Sequence variants of a minibinder against a polymerase beta nucleotidyltransferase domain

The target is a polymerase beta nucleotidyltransferase domain-containing protein from the Patescibacteria group, and the sequence used here may represent a single domain of it. The binding site combines beta-strand backbone, aromatic and aliphatic side chains from the neighboring helices, and several aspartates.

Target sequence: MKSTDIIIEQLKKTKPQAIILFGSAARGEMGKDSDFDLLVIQETKKDYFDRVREVRAEIRANVPLDIIVLTPKEARELPKKNSFFAQILKEGKLLYGRI

Starting minibinder, 94 residues: MSVRDFRFYRRKADRFFRYFKRVLAGRIPLEEVFERQEGESEEEHRRRLREEREEVREQKRELGDVTDPDELVRIFKERGIGPKSIIAYVLLNE

Predicted starting complex, target first:
């Protein structure tokens, strides 16, 4: 079972709309110091760091993680204004759900 | 830390969040962190990038003995908050 499959199953408890892998892992370029870069899209009213803490708490992996959590509205709007988010969606691999 | 406690510290630590953005600029391309703004010429953007680099250098000199940026980064990474998550946070709160 792939590490990403384990992460997906653990994250389903937060009821995500989508889980996207991006960065070096999505490009197949992982090194020893590479993080798993995850964009999680889910409806939430929590403040940003509480969103990330909730998601991180469900993952029982010993790998370094770098987690972004956006609402569906934020995931639609921010790429229009900012190439940082646009690049994540361009290079990212959808692991679960739909954007 | 509760959401309310963090909000208080966010206002008091606004300089720390700008510091993190500038520290992250040394770890990812500066152009990705400080994108060219609408209406900004390319030369204006390059000048702003030079200014941000200098501010990162100055903050490192001023905070070296008092604040350990690597320890703060380590604490955030244990919580799933790496450099990209911090950038997302800053951009969400512009």

All structures described here are computed models of the target with its binder, and every binding outcome is a prediction drawn from them, not a measurement.

In the starting design, binder helix 4 supplies most of the interface. Its Lys84 and Ser85 make polar contacts with target Asp37, Tyr48, Asp66 and Ile67, while its Ile87, Ala88, Tyr89, Leu91 and Leu92 cover a largely hydrophobic surface. Each variant is built from and compared with the current lead, the best design so far, which is initially the starting design.

1. Relative to the current lead, R10M+G80Y is predicted to make the design a poorer binder of the target. Binder Arg10, in helix 1, has no persistent target contact, whereas Gly80, in the loop before helix 4, forms a main-chain hydrogen bond with the backbone of target Ile67. The variant cannot be placed reliably on the target. A bulky ring may crowd this close backbone approach, although the two mutations are not separated. Neither is kept.

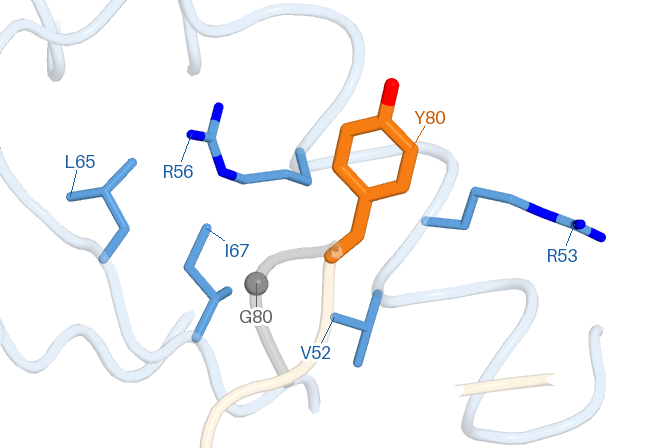
G80Y, with the old residue in gray, the new side chain in orange, and target Val52, Arg53, Arg56, Leu65 and Ile67 in blue. These views use one predicted model apiece and draw its polar contacts as dashes; some don't hold up in repeat predictions, and the text doesn't count them.

2. The E78S variant is expected to bind about as well as the current lead. Binder Glu78, in helix 3, only grazes target Arg56, and Ser78 forms a backbone-mediated hydrogen bond with that residue. The glutamate makes no salt bridge despite the opposite charges, which may explain why removing it costs little. The lead is unchanged.

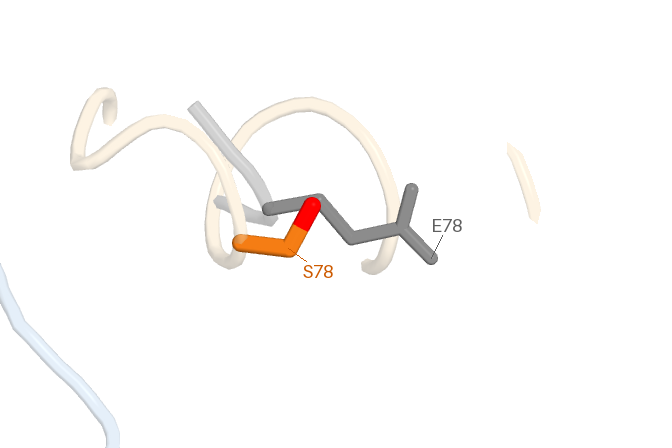
E78S, with no target residue near enough to be drawn.

3. If E35S+A88N is applied to the current lead, predicted binding goes down. Binder Glu35 is a loop residue without a stable target contact, but Ala88 in helix 4 rests against target Ile68 and Phe85. The variant yields no dependable bound arrangement. The likelier cause is Asn88, which would put a larger, polar amide where a methyl group meets hydrophobic side chains. Both mutations are dropped.

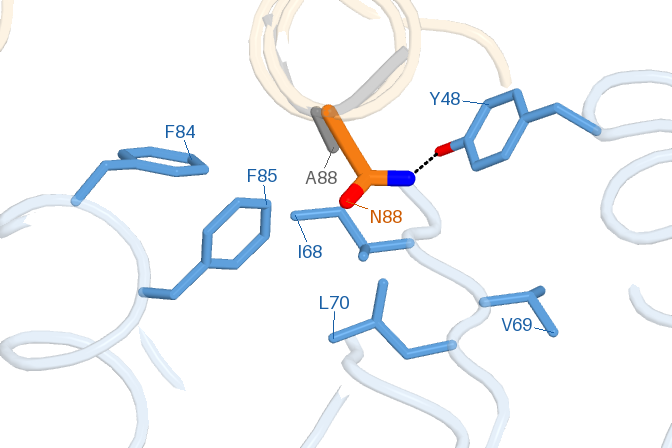
A88N among target Tyr48, Ile68, Val69, Leu70, Phe84 and Phe85.

4. Relative to the current lead, K84M+L92V gives a roughly equivalent binder in the prediction. Binder Met84 gives up the lysine's salt bridge to target Asp37, keeps the contacts with Phe22 and Asp66, and adds one with target Phe84. Binder Leu92 lies against target Tyr48, Leu70, Glu74 and Leu78, which the shorter valine scarcely reaches. New hydrophobic contact may offset these losses, or both mutations may matter little. Neither is carried forward.

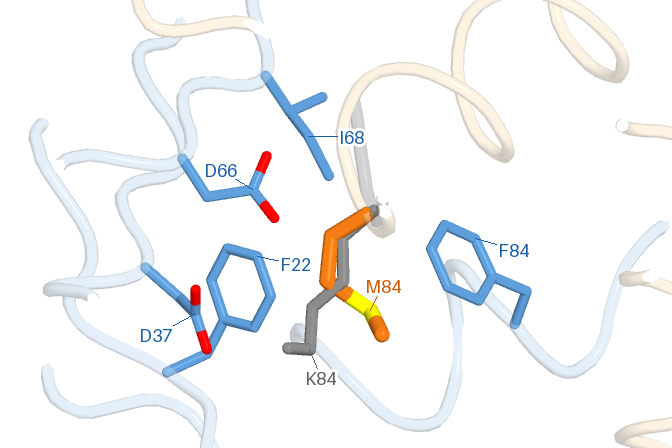
K84M beside target Phe22, Asp37, Asp66, Ile68 and Phe84.

5. The S85A+Y89F variant is predicted to bind worse than the current lead. Binder Ser85 hydrogen-bonds with target Tyr48, Asp66 and the backbone of Ile67, and binder Tyr89 sits against target Tyr48 and Phe49. Each mutation removes only a hydroxyl, yet the binder's placement becomes uncertain. Loss of the serine's side-chain hydrogen bonds is the more plausible explanation, since phenylalanine retains the tyrosine ring, but the pair does not isolate it. The lead stands.

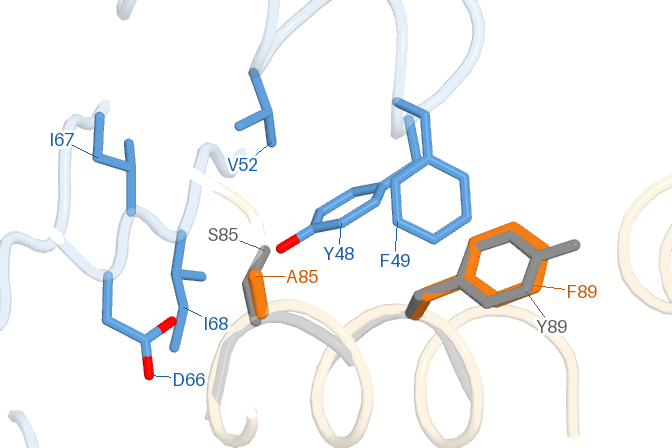
S85A+Y89F with target Tyr48, Phe49, Val52, Asp66, Ile67 and Ile68.

6. If P83L+L92M is applied, predicted binding rises far above that of the current lead. Binder Pro83, at the start of helix 4, only brushes target Asp66, whereas Leu83 makes a backbone hydrogen bond to it, plausibly through the amide hydrogen that proline lacks. Binder Met92 keeps target Tyr48, Leu70 and Leu78 and exchanges Glu74 for Phe85, a more suitable neighbor for a flexible nonpolar chain. Elsewhere, binder Tyr9 and Phe16 come to rest on target Phe84 and Phe49, respectively, and binder Gln37 hydrogen-bonds with target Asp47. The gain cannot be assigned to either mutation alone, and both enter the current lead.

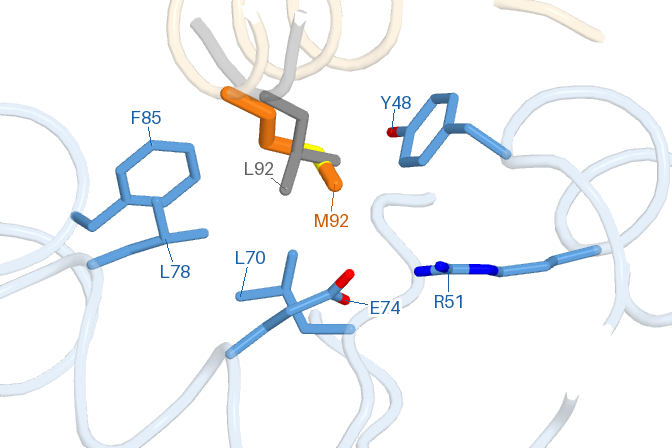
L92M among target Tyr48, Arg51, Leu70, Glu74, Leu78 and Phe85.

7. Relative to the current lead, L83Q+I87V makes the design a far poorer predicted binder. Binder Gln83 retains the backbone hydrogen bond to target Asp66, and binder Val87 still meets target Phe84. The only evident loss is the hydrogen bond from binder Gln37 to target Asp47, so the contacts do not account well for the size of the drop. The variant is set aside.

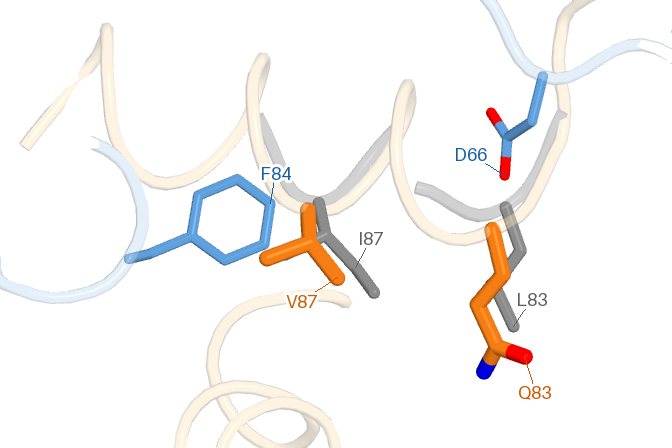
L83Q+I87V next to target Asp66 and Phe84.

8. The R48N+K84Y variant is expected to bind much worse than the current lead. In binder helix 2, Asn48 loses the arginine's marginal contact with target Asp47, and binder Gln37 also loses its bond to that aspartate. Binder Tyr84 adds contact with target Phe84 but cannot form the salt bridge to Asp37. Because Met84 also lacks that bridge in variant 4, the ring's bulk or the removal of two positive charges near an acidic surface may matter more than the bridge alone. Neither mutation is retained.

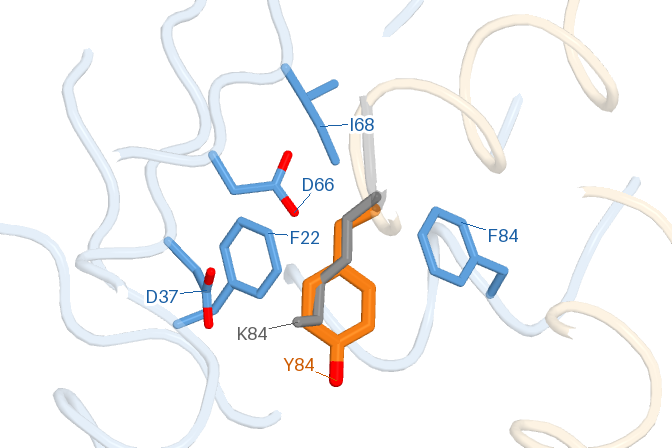
K84Y beside target Phe22, Asp37, Asp66, Ile68 and Phe84.

9. If M1F+I87G is applied to the current lead, computed binding falls sharply. At the binder's N terminus, Met1 lightly contacts target Arg27, while Phe1 lies against target Phe84. That same target ring loses its contacts with binder position 87 and Tyr9, and the bond from binder Gln37 to target Asp47 disappears. Glycine offers no side chain and tends to destabilize helices, and a terminal phenylalanine is probably a poor substitute. The lead is unchanged.

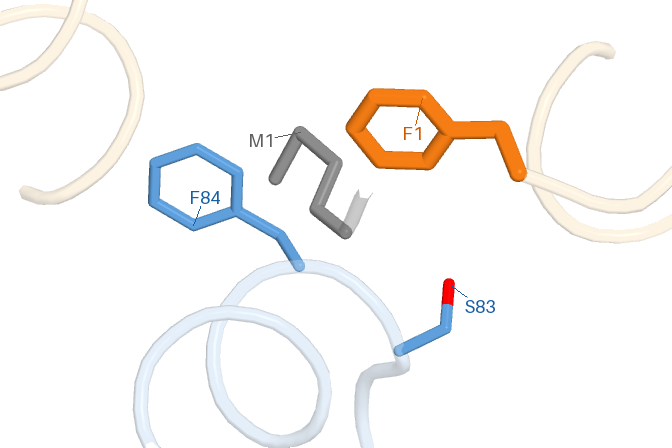
M1F near target Ser83 and Phe84, with the previous binder superimposed on the new pose.

10. Relative to the current lead, Y9N+L83P is predicted to produce a much poorer binder. In binder helix 1, Asn9 no longer reaches target Phe84, and restoring binder Pro83 removes that position's backbone hydrogen bond to target Asp66. Binder Phe16, Gln37 and Met92 also lose their respective contacts with target Phe49, Asp47 and Leu78. This undoes much of the interface gained in variant 6 and suggests that position 83 helps seat the binder, although Y9N may share responsibility. Both mutations are discarded.

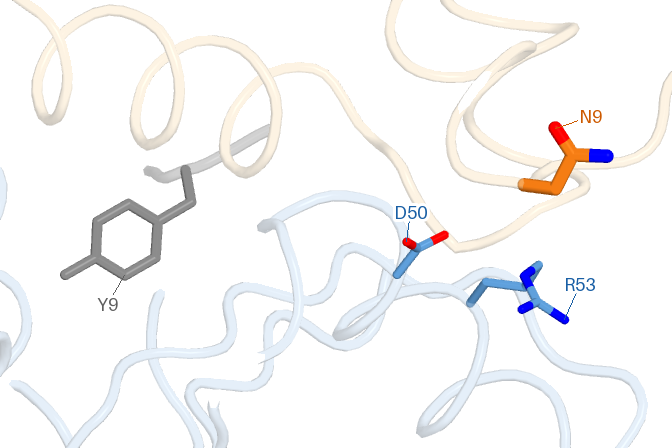
Y9N with target Asp50 and Arg53, the previous binder being overlaid on the new pose.

11. The E52K variant is predicted to bind better than the current lead. Binder Glu52, in helix 2, has no lasting target contact, whereas Lys52 lies along target Asp47 and forms salt bridges with both Asp47 and Asp50. This single mutation probably works by presenting a complementary charge to the acidic pair. Binder Phe34 also gains contact with target Asp47. The improvement comes even though binder Glu55 now approaches the like-charged target Asp50 and binder Gln37 loses its bond to target Asp47, which therefore appears dispensable. E52K joins the current lead.

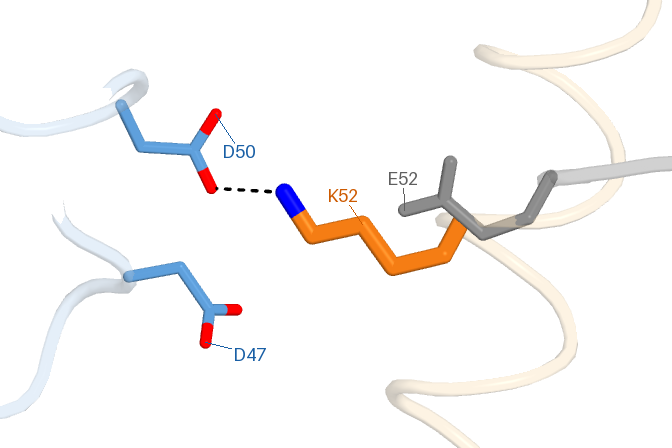
E52K with target Asp47 and Asp50.

12. If K84N+S85D is applied to the current lead, predicted binding drops steeply. In the lead, binder Lys84 pairs with target Asp37 and contacts Phe22, while binder Ser85 bonds with target Tyr48, Asp66 and Ile67. No reliable complex emerges for the variant. Asparagine removes a favorable charge, and aspartate would put a negative one near target Asp66, so electrostatic mismatch is a reasonable inference. The mutations are not kept.

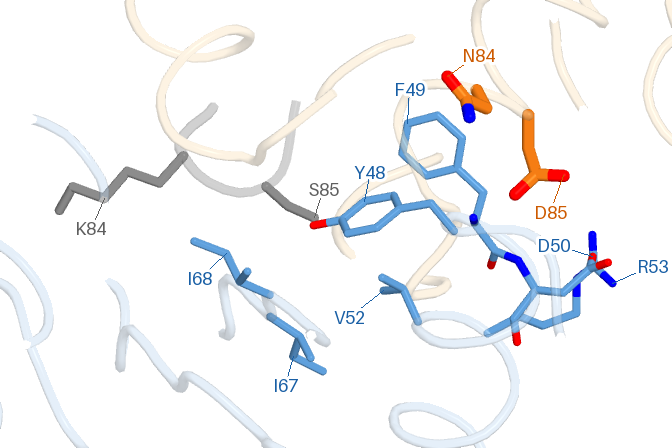
K84N+S85D superimposed on the earlier design's pose, with target Tyr48, Phe49, Asp50, Val52, Arg53, Ile67 and Ile68.

13. Relative to the current lead, G80I+Y89I makes a far poorer binder in the prediction. The mutations affect the backbone link from binder Gly80 to target Ile67 and the aromatic contact of binder Tyr89 with target Tyr48 and Phe49. The variant's position on the target is unresolved, as in variant 1. Both results are consistent with little room for a large side chain at position 80, though losing the ring at 89 could also contribute. The lead stands.

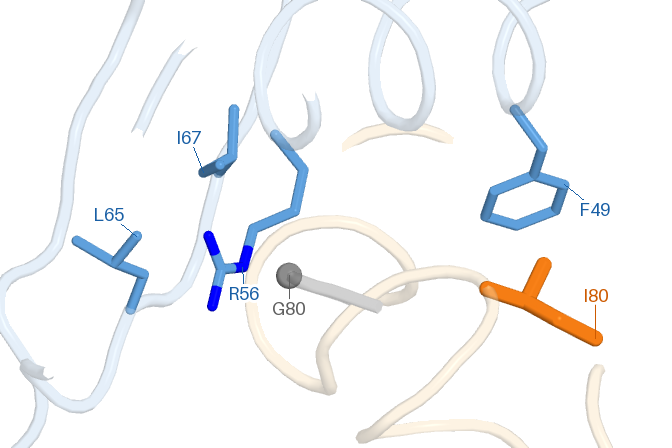
G80I overlaid on the earlier design's pose, with target Phe49, Arg56, Leu65 and Ile67.

14. The K84N+S85I variant is expected to bind far worse than the current lead. Binder Asn84 contacts target Ile68 and makes a hydrogen bond to Asp37 in place of the salt bridge. Binder Ile85 trades the serine's hydrogen bonds for nonpolar contact with target Val52, Ile67 and Ile68. The binder shifts, separating its Gly80 from target Ile67 and its Leu91 from target Phe85. With variants 5 and 12, this suggests that position 85 needs a small hydroxyl side chain, although serine is never replaced alone. Neither mutation is adopted.

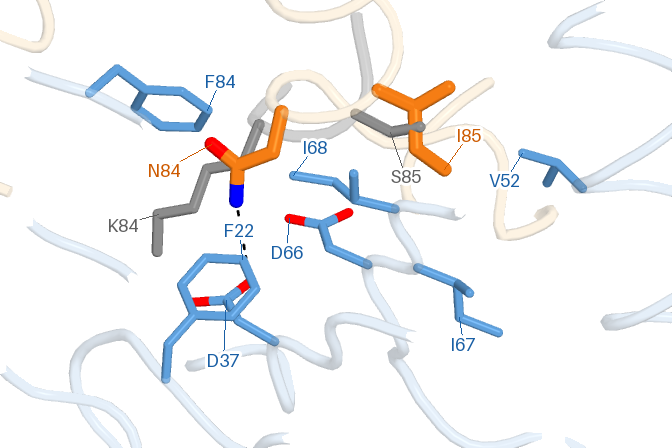
K84N+S85I among target Phe22, Asp37, Val52, Asp66, Ile67, Ile68 and Phe84.

15. If D5E+I87V is applied to the current lead, predicted binding goes up. Binder Asp5, in helix 1, has no regular target contact, and the longer Glu5 just reaches target Arg27. Binder Val87 rests on target Phe84, as isoleucine does. These small differences do not clearly explain the gain. Since Val87 is accommodated here, the drop in variant 7 more likely reflects the polar Gln83, though the backgrounds differ. Both mutations pass into the current lead.

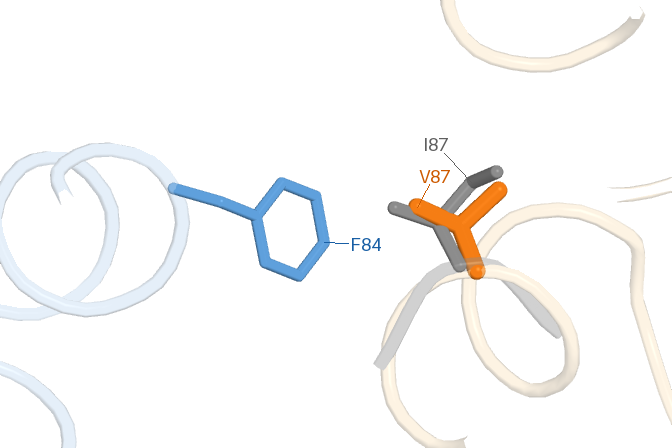
I87V next to target Phe84.

16. Relative to the current lead, Q37R is predicted to give an essentially equivalent binder. Binder Gln37, in a loop, now hydrogen-bonds with the backbone of target Lys45. Arginine preserves that bond and adds a salt bridge to target Asp47. That aspartate is already paired with binder Lys52, so another positive partner may add little. The lead keeps Gln37.

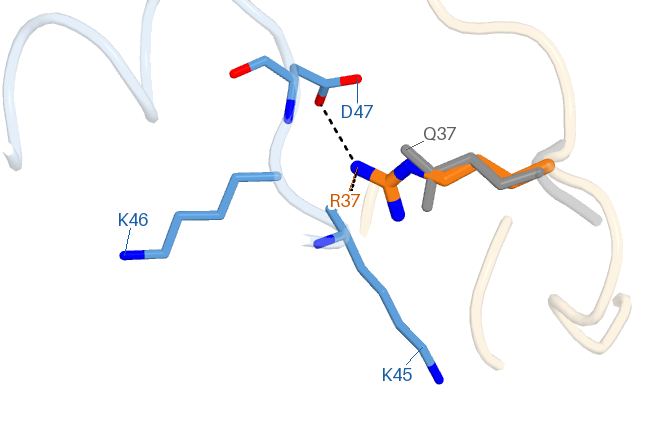
Q37R with target Lys45, Lys46 and Asp47.

17. The F34Y+K77R variant is expected to bind about the same as the current lead. At binder loop position 34, either ring lies against target Asp47. In binder helix 3, Arg77 maintains the salt bridge to target Asp35 but lacks the lysine's hydrogen bond to the backbone of target Leu65. Retaining the ring and the charge appears sufficient, and neither mutation is carried forward.

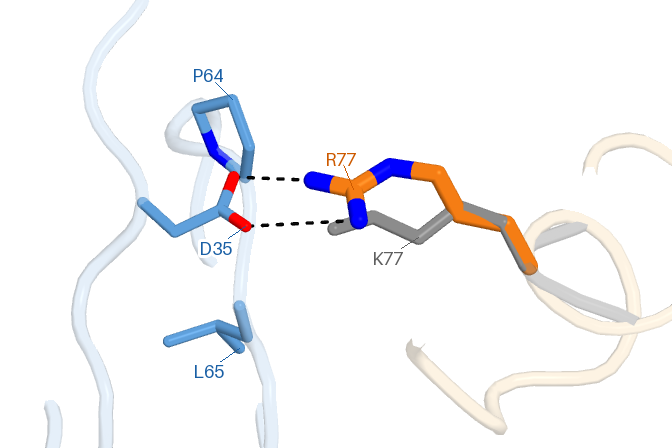
K77R with target Asp35, Pro64 and Leu65.

The best design overall is variant 15, which carries D5E+E52K+P83L+I87V+L92M. It is predicted to bind far better than the starting design, and its interface is modeled with confidence.

Final sequence: MSVREFRFYRRKADRFFRYFKRVLAGRIPLEEVFERQEGESEEEHRRRLREKREEVREQKRELGDVTDPDELVRIFKERGIGLKSIVAYVLMNE

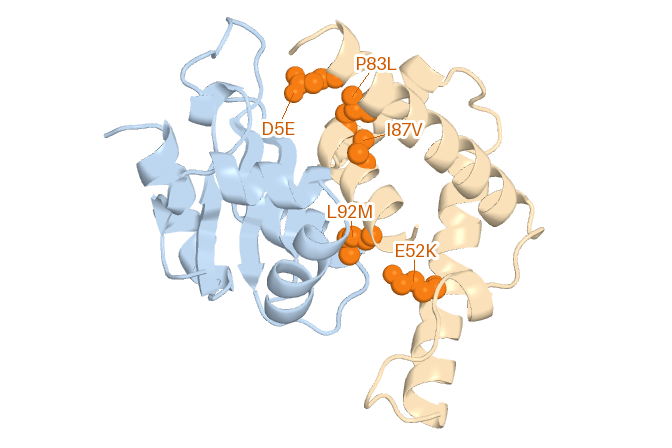
The final complex, with the target in pale blue, the binder in pale orange, and side chains that differ from the start as orange spheres.

The predictions favor a binder that anchors the start of helix 4 through polar contacts. Leu83 offers a backbone hydrogen bond to target Asp66, Lys84 pairs with target Asp37, and Ser85 bonds with target Tyr48, Asp66 and Ile67. Methionine appears tolerable at binder position 84. The rest of the helix is best kept hydrophobic, with valine or isoleucine at 87 against target Phe84, a small Ala88 against target Ile68 and Phe85, and an aromatic Tyr89 against target Tyr48 and Phe49. Binder Leu91 and Met92 extend this surface around target Phe85, while binder Tyr9 and Phe16 add aromatic cover from helix 1.

Around this core, the predictions favor positive charge facing the target's aspartates, most clearly binder Lys52 at target Asp47 and Asp50, along with lysine or arginine at binder position 77 for target Asp35. The substitutions to avoid, all inferred from paired mutations, are bulky residues at binder position 80, proline or glutamine at 83, tyrosine or asparagine at 84, alanine, aspartate or isoleucine at 85, glycine at 87, asparagine at 88, and loss of the rings at 9 and 89.